# Reading a nanobody interface with a MoaF-like protein

The starting design was a 116-residue nanobody (VHH), seated with all three CDRs and part of its framework against a MoaF-like domain-containing protein from Conidiobolus coronatus. Every structure here was generated by a model, and every binding effect was predicted from it rather than measured.

Target sequence: MKYFLTILFATIFGLSTTVSARLTTNPLIGKTLKFSYPKEGYEYISKYLNETHLEWKILKTPDNQPVRTGTEAYTFRKIAKNIYFISWSEANGTDVIHIIDMNESKIFAHITFKDEQNPDGRRKKLNREGFVIDQT

Starting nanobody: QVQLVESGGGLVQPGGRLRLSCAASGFTFSKALMQWYRQSPGTERELVAAIAGRSGYADYGDSVKGRFTISRDNAKTTVYLEMNSLKPEDTATYYCSAATDAKEYWGRGTQVTVSS

This is the structural model for those sequences.
């Protein structure tokens, strides 16, 4: 089920739409998730605004770098019960994939970006494993 | 009702060791992510160690890796932090945290002081 508008038409007469995130195939909509990567010293939050956009905010970096935020257009797939694939591309050319396992409170992140030393060659990549907490 | 009660803090000399315990109740412990945080006055809380419920996967902050070990006993619903080679920089209030259904809960903390 890729859209929930069909179910919305089953609502009571005179109530034509819902702004609720219920009925989505993406159960993350409306959630605020905190990701922590203890080894790397990073903490982030993501808020899944709707079917297409999330906001993220860095809470902690290892070198006290400036707090950064962003809004991204993301792709969602459920790959198993309570296990989700999320991906997006950032304006600075960074690409992000998350595998979020809510059963284990774990996240795996695969991040790629331009190699400034070899811009026509292979992209640089980073893999991180960490933890996820629902802060909604 | 969720309860997390830390114990085992105290005063210890540099190079010493301590074992913290966090007794937990009011949730399905075996599924919960258990964490230790610490905070010194005037600083942000710092994630020290975390251990997943089902897999037992553990990870550590860089400043404590190799010196601290997190473990859990699901039968006793207790998480531990074994702290070795303690340094003055480890002085902080240590907090136990549990995430169940990804919702986070906190204990009241136990003080660890590392001083000559």

Numbering runs sequentially along each chain, with no antibody scheme. The binder's L33, A50, Y57 and D59 gathered around F131, on a target strand. CDR2 also reached the target's loop residues P38, K39 and E104, while CDR3 lay by target I133 and D134. Each candidate carried substitutions in the binder and was compared with the baseline, the best design up to that point.

## Around target F131

For L33→A + D59→Y, the predicted effect on binding was strongly unfavorable. Binder L33 had rested against target S105, F131 and I133, while D59 touched P38 and F131 and hydrogen-bonded to the K39 backbone. The candidate could not be placed reliably. Lost nonpolar surface at 33 or crowding at 59 could explain that.

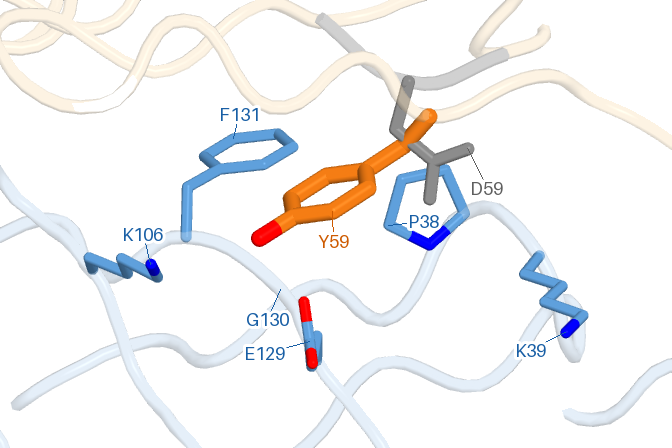
D59→Y near target P38, K39 and F131, with the old side chain gray, the new one orange and the target blue. The close-ups each come from a single predicted structure, whose polar contacts are dashed; some don't hold up in repeat predictions, and the text doesn't count them.

If you made L33→N + Q35→N, predicted binding went far down, with no dependable pose. Binder Q35 had only grazed target I133, so L33 had more to lose. A small polar amide was probably a poor partner for target F131 and I133.

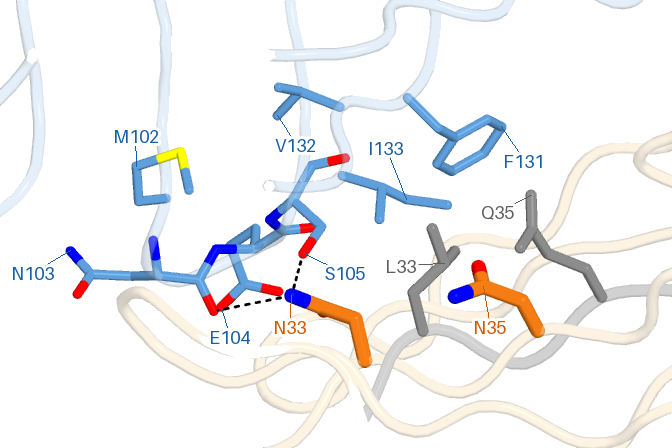
L33→N + Q35→N near target S105, F131 and I133.

What A50→D + D101→E did, basically, was sharply reduce predicted binding. Binder A50 had sat against target F131, and D101 had no consistent partner. The new pose was uncertain, but I would suspect position 50, since burying a carboxylate against a phenyl ring is costly.

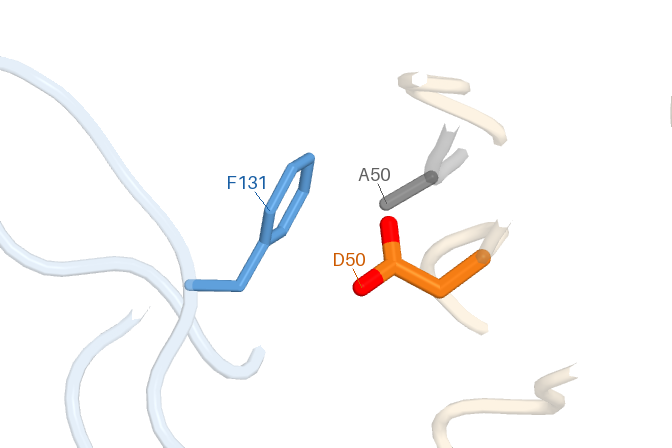
A50→D beside target F131.

## The polar edges and the central patch

For S55→V + E104→V, modelled affinity fell steeply. Binder S55 had hydrogen-bonded to target E104. The binder's own E104 had formed a salt bridge with target K34, hydrogen-bonded to Q135 and touched I133. Valine side chains offer no such polar bonds, but without a trustworthy pose, neither loss could be singled out.

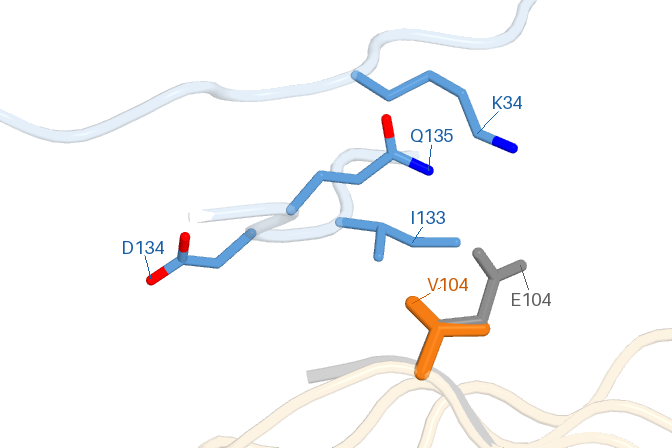
Binder E104→V, overlaid on the earlier pose, near target K34, I133 and Q135.

The computed effect of A52→S + Y57→R was strongly unfavorable. Binder A52 had only brushed target E104 and F131, whereas Y57 lay against K106 and F131 and hydrogen-bonded to E129. No clear pose emerged. In this arrangement, arginine may have put a positive charge too near target K106, though the serine could also have contributed.

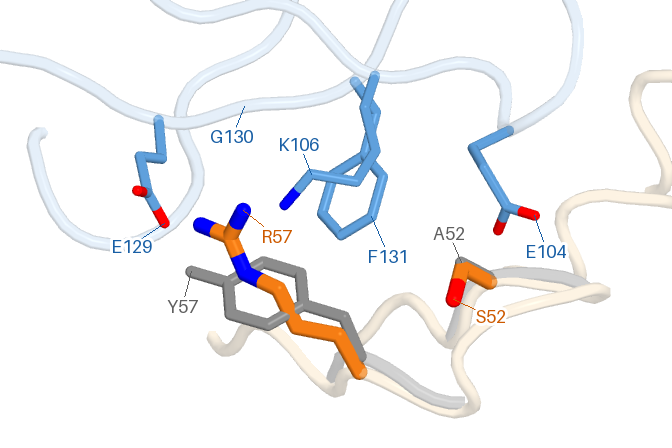
A52→S + Y57→R, overlaid on the earlier pose, near target K106, E129 and F131.

With L33→M + Q35→M, predicted binding went down and the placement became doubtful. Methionine kept binder position 33 nonpolar, so greasiness alone apparently did not satisfy the patch around target F131 and I133. Shape may have mattered, as may the loss of the amide at 35.

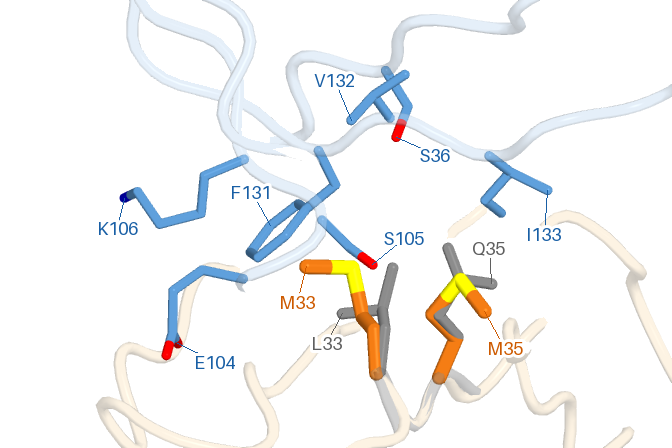
L33→M + Q35→M, overlaid on the earlier pose, near target S105, F131 and I133.

## Beside target D134 and along CDR2

A102→H basically left predicted binding as it was. The histidine kept the alanine's contact with target D134 and added a hydrogen bond to it. That bond may simply have replaced one to water. The substitution was not carried forward.

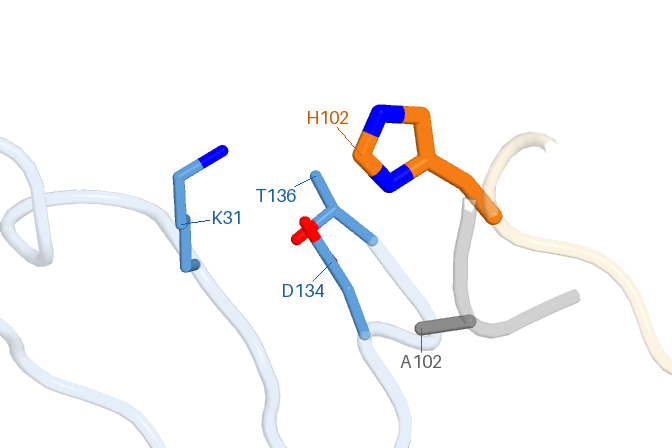
A102→H near target D134, with the old binder overlaid on the new pose.

For D59→F + A102→H, expected affinity fell a long way, and the pose was unreliable. Because the histidine alone had been neutral, D59→F was the likely cause. A bulky ring may not have fitted where the aspartate met target P38, K39 and F131, which would also suit the earlier tyrosine result.

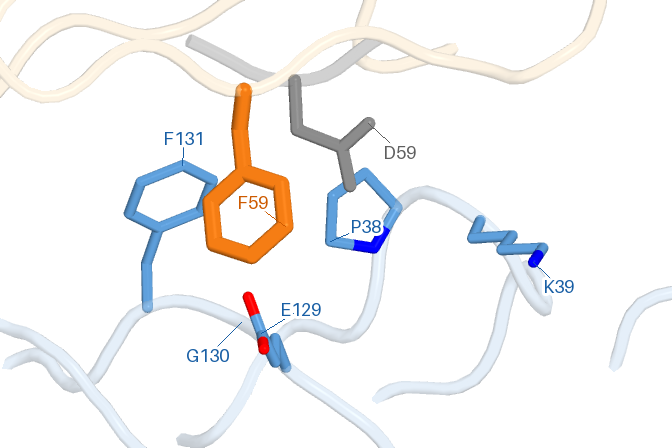
D59→F near target P38, K39 and F131.

S55→D + Y57→W came out as unfavorable for predicted binding, with no convincing placement. Aspartate put a negative charge where serine had bonded to the acidic target E104. Tryptophan added bulk and removed the hydroxyl available to target E129. Either could have hurt.

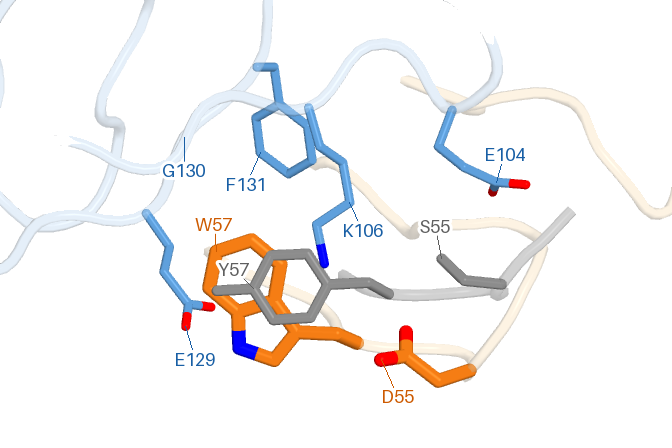
S55→D + Y57→W near target E104, K106 and E129.

If you made Y57→E + D59→G, modelled binding went down heavily. No pose was credible, but glutamate risked repelling target E129, and glycine left no side chain to meet target P38 or F131.

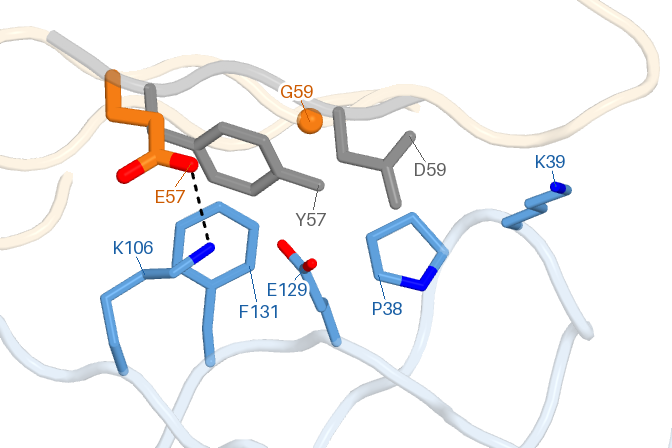
Y57→E + D59→G near target P38, E129 and F131.

What S55→T did was leave computed binding about the same. Threonine preserved the hydrogen bonding to target E104 and added some packing against it. The extra methyl seemed tolerated without being useful, so the baseline kept serine.

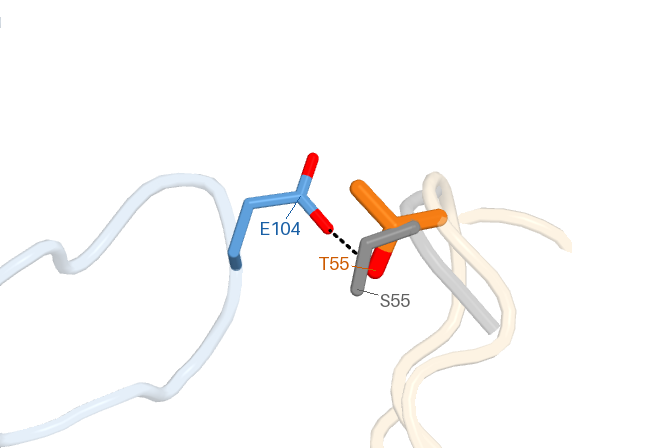
S55→T beside target E104.

## The target's 105–106 and 129–133 strands

For L33→Y + E104→A, predicted affinity rose greatly, and this candidate became the baseline. The binder shifted. Its Y33 lay against target K106, G130 and F131, where leucine had met S105, F131 and I133. Binder A104 still touched target I133 but gave up the bonds to K34 and Q135.

Binder Q35 and L47 now reached target F131. Binder Y57 left K106 and F131 to lie against E129, and S55 lost its backbone hydrogen bond to target E104. Glycine has no side chain, so target G130 plausibly offered a flat shelf for the tyrosine ring. Alanine may have freed the binder to move, however, and neither substitution was tested alone.

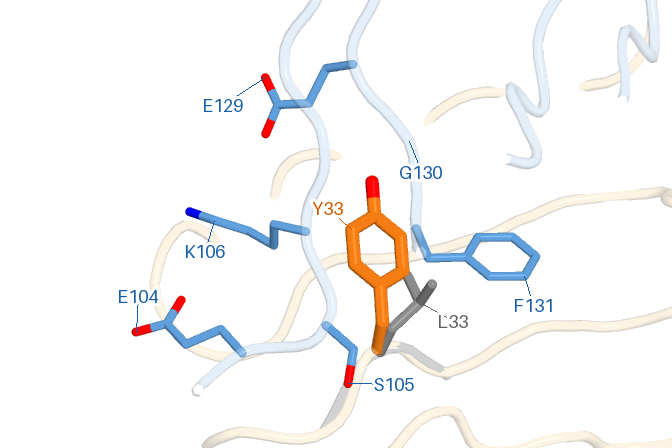
L33→Y near target K106, G130 and F131, with the old binder overlaid on the new pose.

The predicted effect of S55→I + Y57→I was strongly unfavorable, and the pose became uncertain. In the new baseline, binder S55 skimmed target E129 and Y57 rested against it. Branched hydrocarbons were probably poor neighbors for that carboxylate.

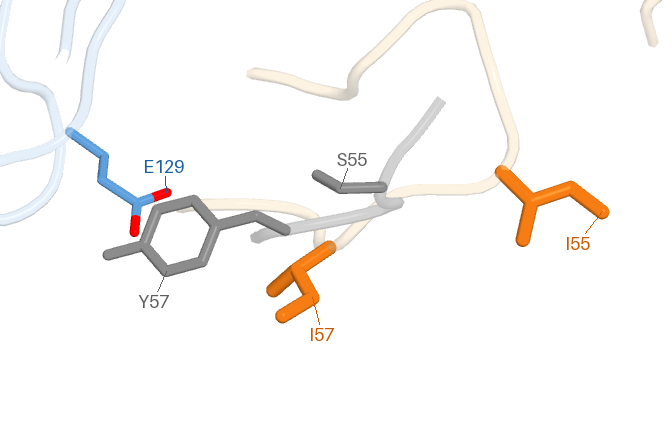
S55→I + Y57→I beside target E129.

## The target's acidic residues and their neighbors

If you made D101→N, predicted binding went up, giving a new baseline. Aspartate and asparagine made the same backbone hydrogen bond to target S105, so the contacts did not explain the gain. Removing a negative charge near an acidic stretch of the target is one possibility.

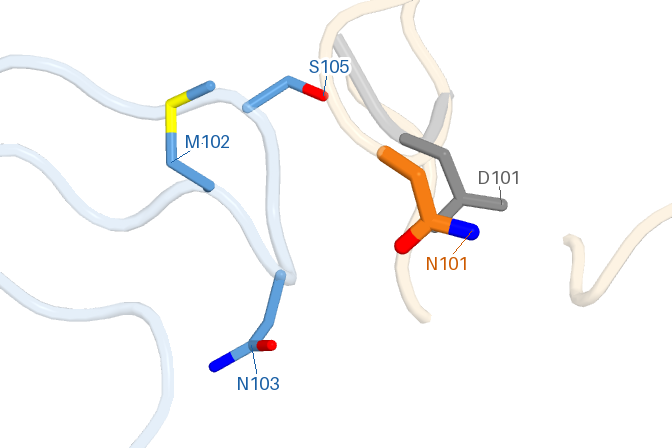
D101→N near target M102, N103 and S105.

What Y57→V + D59→T did, basically, was reduce expected binding. Valine lost the tyrosine's contact with target E129, and threonine kept P38 but lost K39. Binder K65 no longer sat near the similarly charged target K39, but any relief was apparently outweighed by the lost contacts.

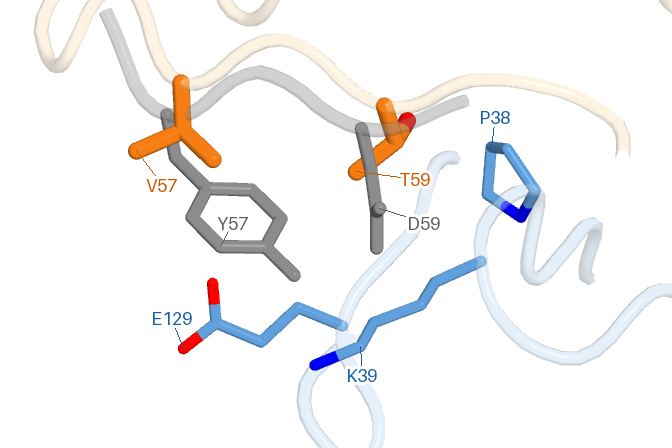
Y57→V + D59→T near target P38, K39 and E129.

For Y33→F + A52→L, modelled affinity fell sharply, leaving no reliable pose. Binder Y33 had been nestled against target S105, K106, G130 and F131, with A52 just reaching K106. Leucine may have crowded that spot, so the result did not establish that the tyrosine hydroxyl was essential.

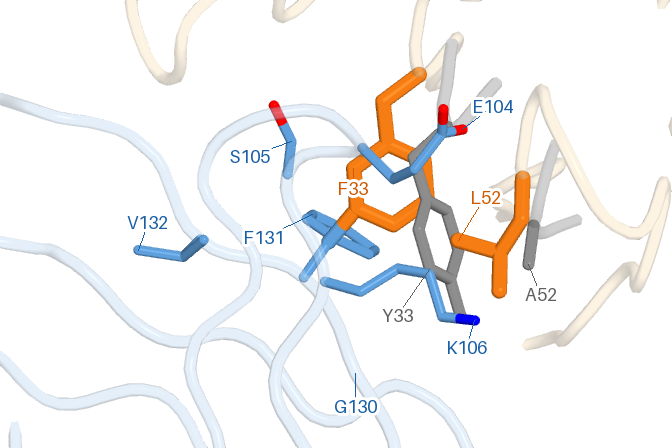
Y33→F + A52→L near target K106, G130 and F131.

R54→S + Y57→R had a favorable predicted effect and became the baseline. Binder S54 hydrogen-bonded to target E104, replacing the arginine's packing and salt bridge. R57 kept the contact with target E129 and added a salt bridge to it, despite the positive K39 nearby. Binder A50 gained contact with target P38, and binder K65 no longer sat close to K39.

Y57→R had earlier been part of a losing pair. The shift away from target K106 may have made arginine suitable, but its partner substitution also differed, so it could not take sole credit.

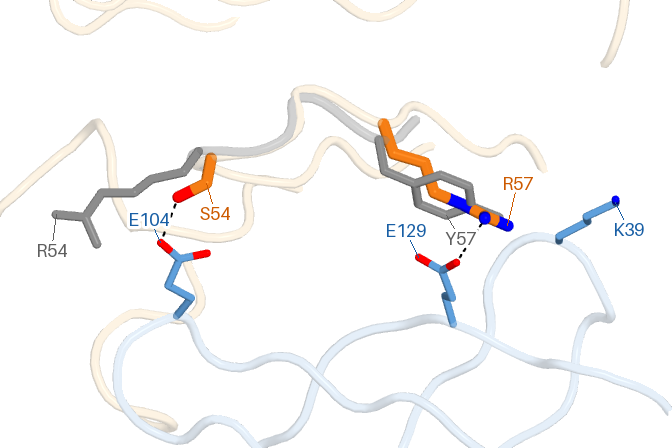
R54→S + Y57→R near target K39, E104 and E129.

## What the target wants from a binder

The best design overall carried L33→Y + R54→S + Y57→R + D101→N + E104→A. Its interface was confidently modelled, and its predicted binding was far better than the start's.

Final nanobody: QVQLVESGGGLVQPGGRLRLSCAASGFTFSKAYMQWYRQSPGTERELVAAIAGSSGRADYGDSVKGRFTISRDNAKTTVYLEMNSLKPEDTATYYCSAATNAKAYWGRGTQVTVSS

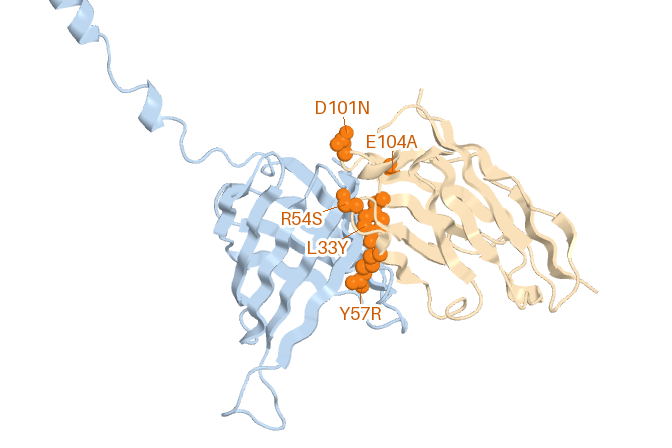
The final complex, with the target pale blue, the binder pale orange and the side chains that differ from the start as orange spheres.

The predictions favored a snug center, with binder Y33 across target S105, K106, G130 and F131, and binder Q35, L47 and a small A50 around F131. Toward the edge, they favored S54 bonding to target E104, R57 pairing with target E129 in the shifted pose, and D59 kept beside target P38 and K39.

In CDR3, binder A99, N101 and A102 met target S105 through backbone hydrogen bonds, and A102 also paired with the D134 backbone. Neutral asparagine was preferred to aspartate at 101, and alanine sufficed at 102 and 104.

The predictions argued against rings at binder position 59, small or aliphatic replacements at 33, acid at 50, and acidic or branched nonpolar residues at 55 and 57. Most of those warnings came from paired substitutions with uncertain poses, so treat them as leads to test one at a time.